Editing a minibinder against a Sharpea sigma factor

The starting design was an 85-residue minibinder that laid two helices across a mostly helical face of its target, a sigma-70 family RNA polymerase sigma factor from Sharpea. All structures and binding effects described here came from computation, not measurement.

Target sequence: MTIEDTRNYLNNYKALLDKIEYLEAKADGLKSPSFQAIRGYSTRNINDIMDDIGELVRKMEEIEDFIELLDNPSELLAIRYRYIDGMKLEDIAENMSYSVRSVAYFLSKGVKHLTDIANAEGLSLPCGTRARRK

Starting design: QPPPRRRRRRRRRLLFALQLAVYAEYRRARRQLKALVAAARAARHDHHGGHHHHNQAVNRAELLYLVIFRRYRRRLRRARRTFRQ

On binder helix 1, F16 and L20 rested against the target's L77, while Y23, Y26, R30 and K34 met an acidic stretch running from target E61 to E68. On helix 2, Y65, L66 and F69 covered a patch including target Y13, L17, I20 and V57, and R70 and R73 formed salt bridges with target E24 and D85. All edits below refer to binder positions.

1. With F16I+R73P, the modelled interface deteriorated sharply from the start. I16 still touched target L77 and M96, but P73 on helix 2 lost the arginine's salt bridge to target D85. The binder shifted, and its Y23 and Y26 lost their hydrogen bonds. Proline disrupts helices and was a plausible culprit, though neither edit was tested alone.

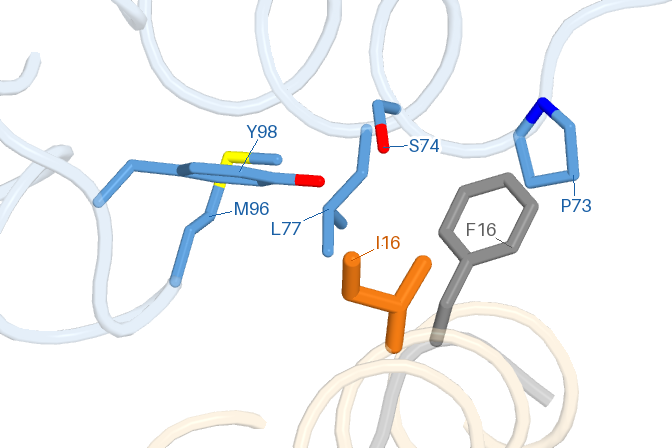
F16I near target P73, L77 and M96, with the old binder laid onto the new pose, the old side chain gray, the new one orange and target residues blue. Throughout, dashed lines are the polar contacts of just the one model drawn; the discussion ignores those that don't recur across predictions.

2. F16D+K34M was expected to reduce affinity greatly. The binder adopted a different pose: D16 hydrogen-bonded to target S74 and left M96, while M34 traded the salt bridge with target D65 for packing on G54 and V57. Putting a charge on the greasy patch under position 16 may have been costly.

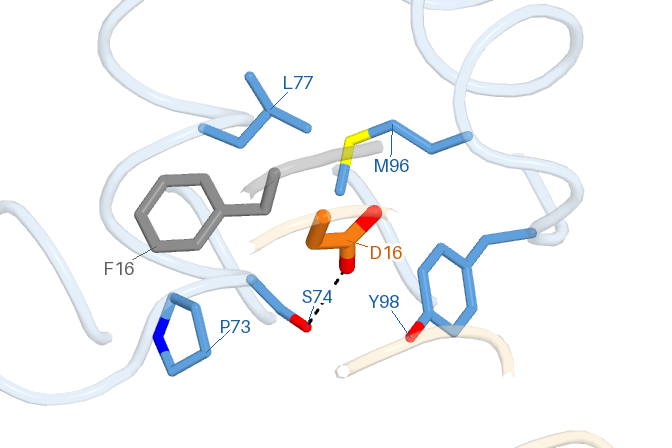
F16D near target S74, L77 and M96, with the old binder laid onto the new pose.

3. L63Y left predicted affinity about the same. The helix 2 leucine had touched target M50, whereas tyrosine found no stable partner, suggesting that this contact contributed little. The start remained the running best.

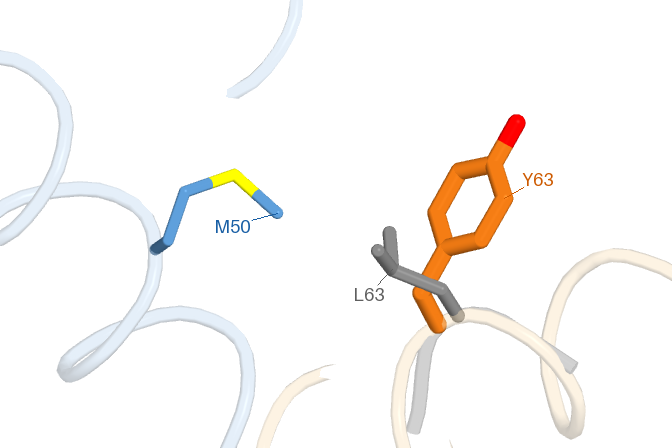
L63Y beside target M50.

4. For R12E+R70V, the modelled interface deteriorated badly, and the binder could not be placed reliably. R12 had lain against the target's loop residue S97, and R70 had paired with target E24. Losing that pair or making the binder less positive against an acidic surface could have mattered.

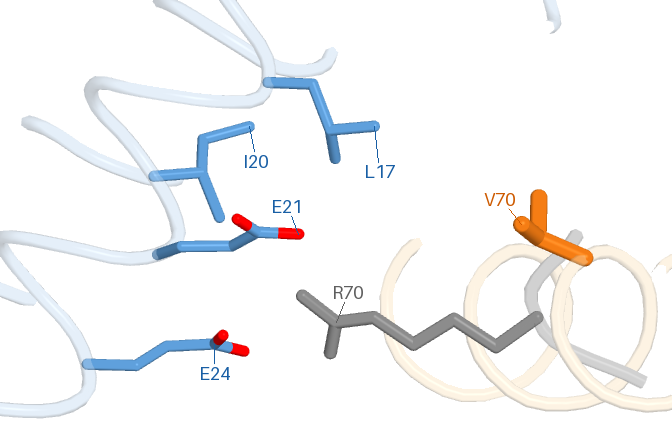
R70V near target I20, E21 and E24, with the variant laid onto the earlier design's pose.

5. K34A made no real difference to expected affinity. Alanine gave up the salt bridge to target D65, so that bridge appeared dispensable, perhaps because binder R30 also engaged D65. The edit was not kept.

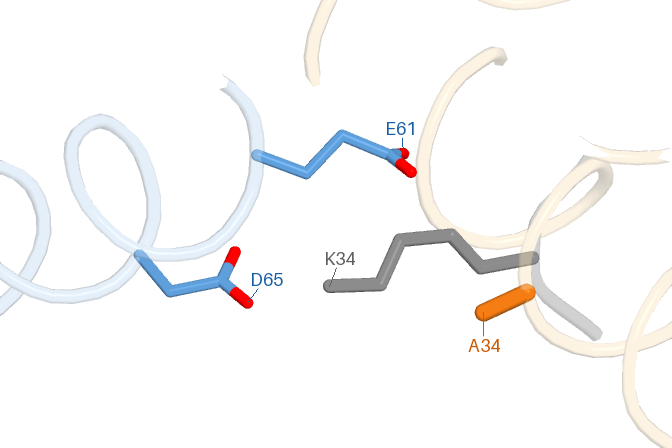
K34A near target E61 and D65.

6. A large drop in affinity was predicted for Y72P, which yielded no trustworthy pose. The tyrosine had packed against and hydrogen-bonded to target R80. Proline can make neither the same side-chain bond nor the backbone hydrogen bond a helix needs, so damage to helix 2 was a likely cause.

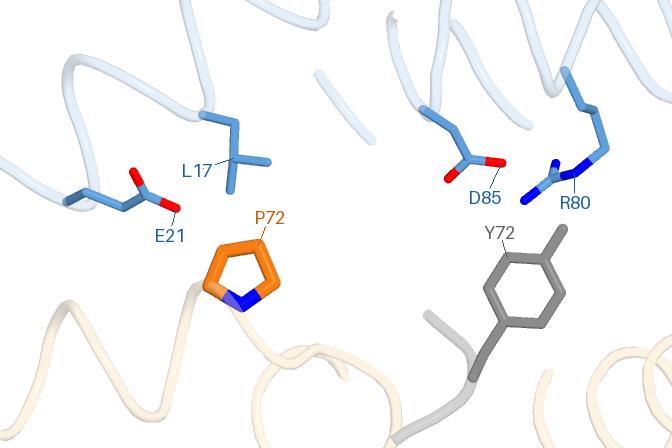
Y72P near target R80 and D85, with the variant laid onto the earlier design's pose.

7. The modelled interface improved with F69R, which became the running best. Phenylalanine had packed on target Y13, L17 and I84. Arginine kept the packing on Y13 and L17 and added hydrogen bonds to Y13 and the I84 backbone. Its long stem and polar tip apparently suited a site offering both nonpolar surface and hydrogen-bond acceptors.

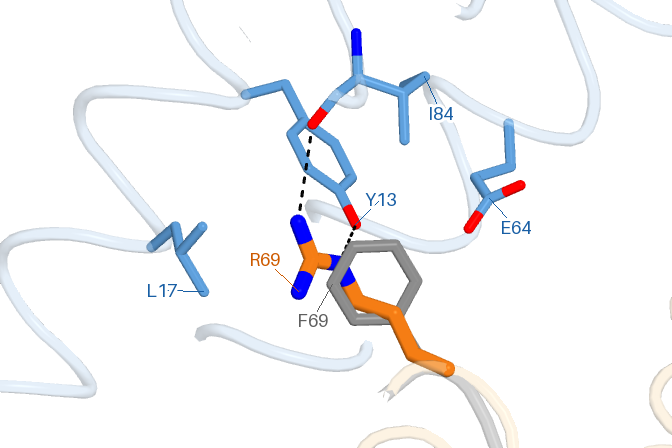
F69R among target Y13, L17 and I84.

8. Y23F+K34E was expected to reduce affinity steeply relative to the new running best, and no dependable pose emerged. Phenylalanine lacked the hydroxyl that had bonded to target E68, and glutamate put a negative charge where lysine had paired with target D65. Since alanine was tolerated at 34, repulsion seemed likelier than mere loss of that bridge, but the edits were not separated.

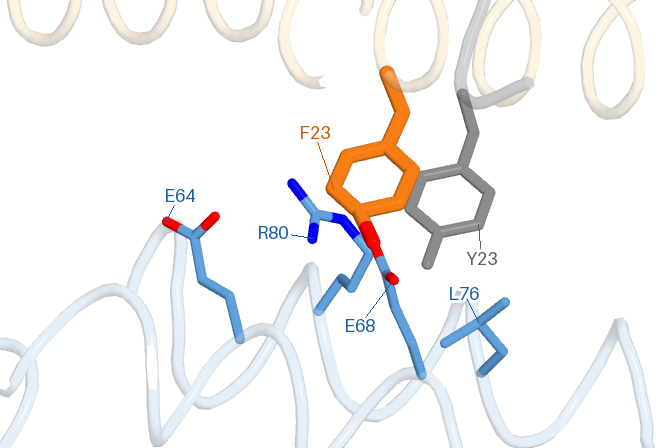
Y23F near target E68, L76 and R80.

9. R12Q+R80I was expected to enhance affinity, and both edits joined F69R in the running best. Q12 still touched target S97 but lost arginine's bond to its backbone and contact with Y98. Binder I80 kept the packing on target N95 without the hydrogen bond. Elsewhere, binder F16 gained packing on target M96, and R84 bonded to the target's E94 backbone. The gain may have come from these neighbouring adjustments, and neither edit could be credited alone.

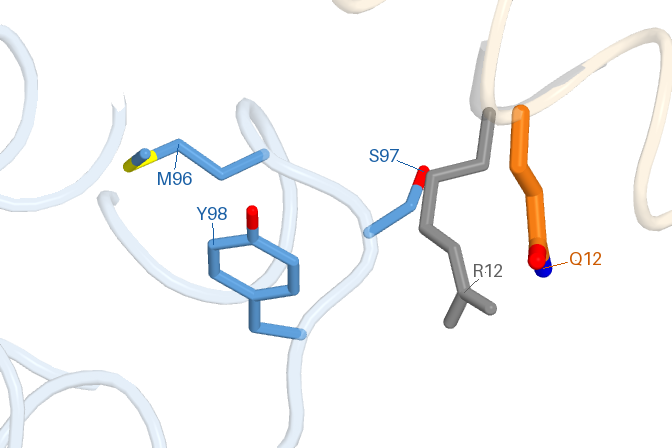
R12Q beside target M96, S97 and Y98.

10. With Y23L, the modelled interface was about as good as the running best, so tyrosine stayed. Leucine lost the hydrogen bond to target E68 but still packed on target L76 and R80. Nonpolar bulk seemed sufficient here, which pointed towards K34E as the trouble in design 8.

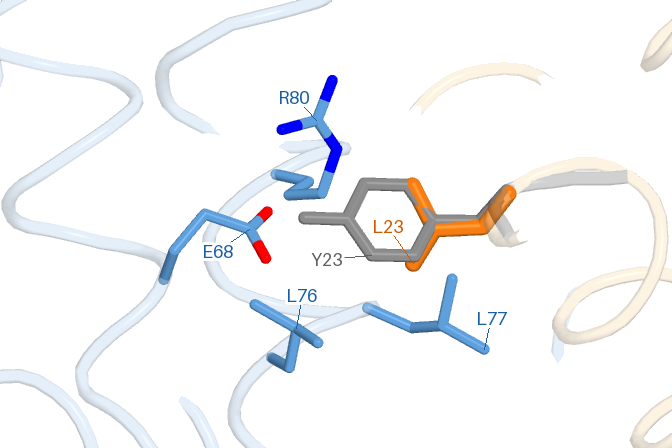
Y23L near target E68, L76 and R80.

11. Predicted affinity held steady with N59Q+E62Q, and the pair was not adopted. On helix 2, Q59 kept asparagine's hydrogen bond to target D51 and also reached N47 and M50. Q62 gave up the salt bridge with target R58 and touched G54 instead. The gains and losses may have cancelled, or both may have been minor.

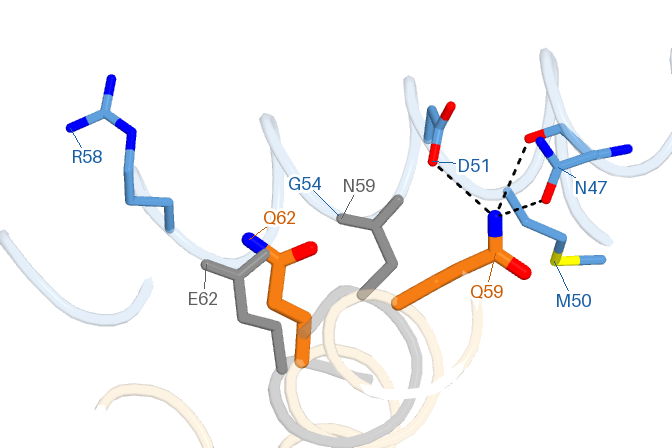
N59Q+E62Q near target N47, M50, D51, G54 and R58.

12. D46Q had no appreciable effect on the modelled interface and was not retained. Neither side chain at this helix 1 position made lasting contact with the target.

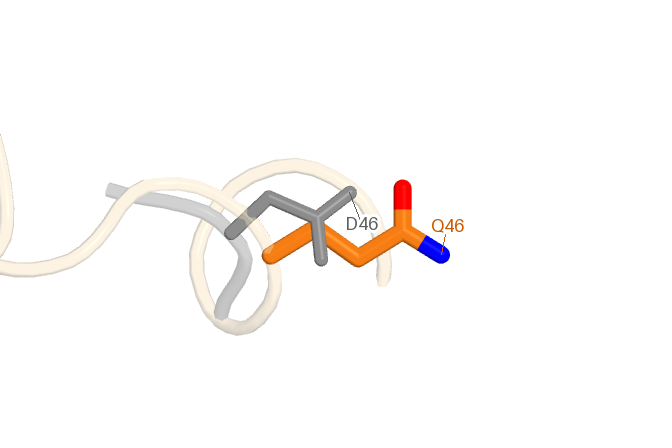
D46Q, with no target residue close enough to draw.

13. Under F16I+I80F, the modelled interface deteriorated severely. I16 kept most of phenylalanine's partners but lost target S74, while F80 lost isoleucine's contact with target N95. The pose shifted, pulling binder Y26 off target E64. Design 1 had also combined F16I with a shift, hinting that the flat ring helped seat helix 1, although a second edit was present both times.

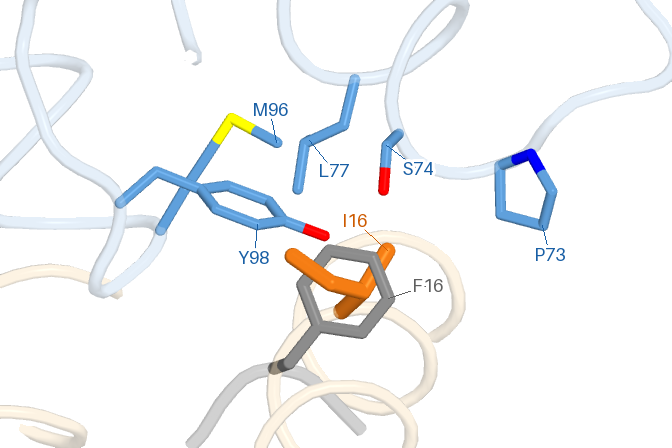
F16I near target P73, S74, L77 and M96.

14. Y26R alone was expected to reduce affinity drastically, and it left the binder without a reliable placement. Tyrosine had both packed on and hydrogen-bonded to target E64. Arginine might seem a natural partner for glutamate, but the ring's shape probably mattered more, and nearby target R80 may have repelled the new charge.

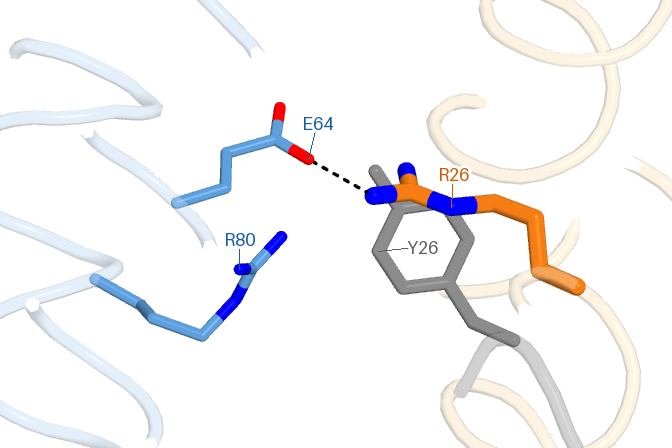
Y26R near target E64 and R80.

15. The modelled interface neither improved nor deteriorated appreciably with K34R+N55R. R34 preserved the salt bridge to target D65, and loop position 55 had no consistent partner before or after. The running best stood.

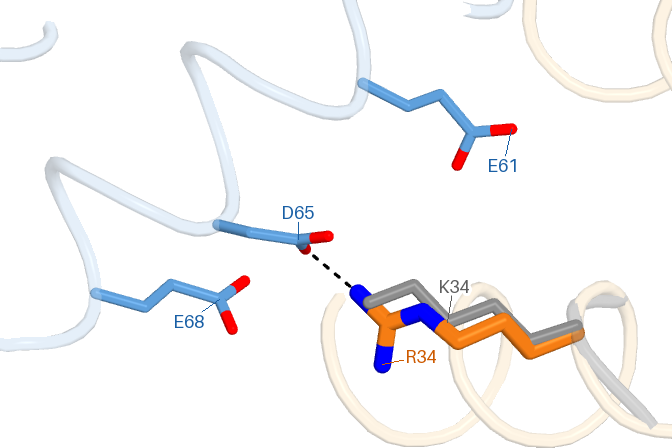
K34R near target E61, D65 and E68.

16. K34R by itself left expected affinity essentially unchanged and was not kept. Arginine again took over the pairing with target D65, while binder R27 lost hold of target E68 at no evident cost.

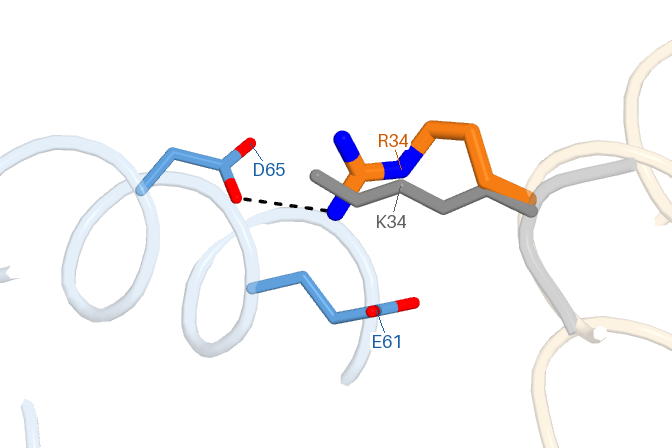
K34R beside target E61 and D65.

17. For R8Q+R78I, predicted affinity stayed level, and the running best was retained. These positions, on helices 1 and 2 respectively, made no persistent target contact with either the old or the new side chains.

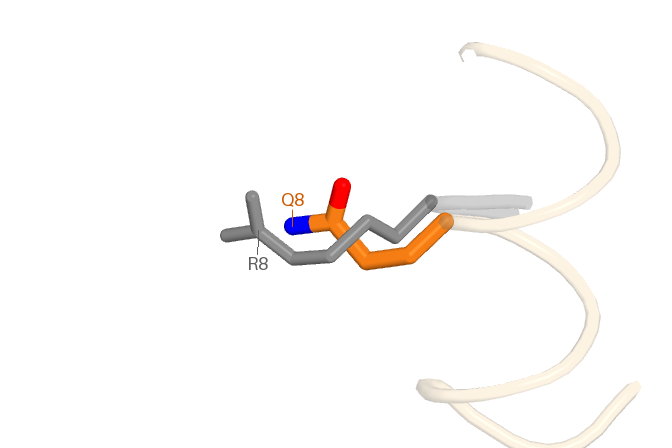
R8Q, with no target residue close enough to draw.

The best design overall was design 9, carrying R12Q+F69R+R80I. Its modelled interface was confidently placed, and it was expected to enhance affinity greatly over the start.

Final design: QPPPRRRRRRRQRLLFALQLAVYAEYRRARRQLKALVAAARAARHDHHGGHHHHNQAVNRAELLYLVIRRRYRRRLRRAIRTFRQ

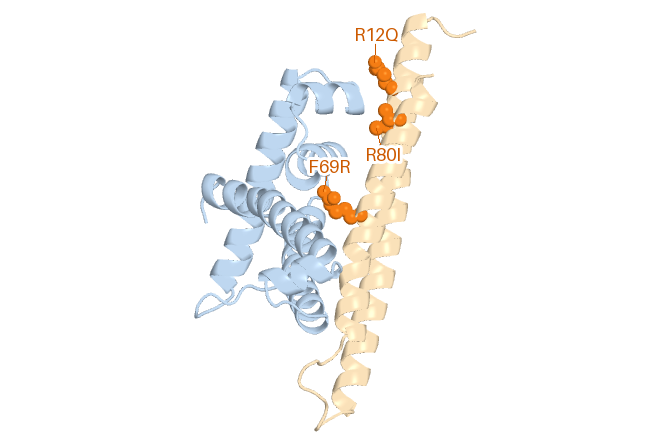
The final complex, with the target pale blue, the binder pale orange and side chains differing from the start as orange spheres.

For this target, the predictions favored two unbroken helices with nonpolar packing bordered by polar contacts. On binder helix 1, that meant tyrosine at 26 against target E64, probably phenylalanine at 16 over target L77 and M96, and tyrosine or leucine at 23 against target L76 and R80. On helix 2, arginine was preferred to phenylalanine at 69, where it could both pack and hydrogen-bond around target Y13 and I84. Glutamine at 12 and isoleucine at 80 were favored as a pair. Binder L20, R30, Y65 and L66 were well engaged but never edited, so their importance was only inferred.

Position 34 accepted lysine, arginine or alanine, and the edits at 8, 46, 55, 59, 62, 63 and 78 made little predicted difference. The predictions argued against arginine at 26 and proline at 72. More tentatively, because these edits came in pairs, they also argued against proline at 73, isoleucine or aspartate at 16, and a negative charge at 34 facing the target's acidic stretch.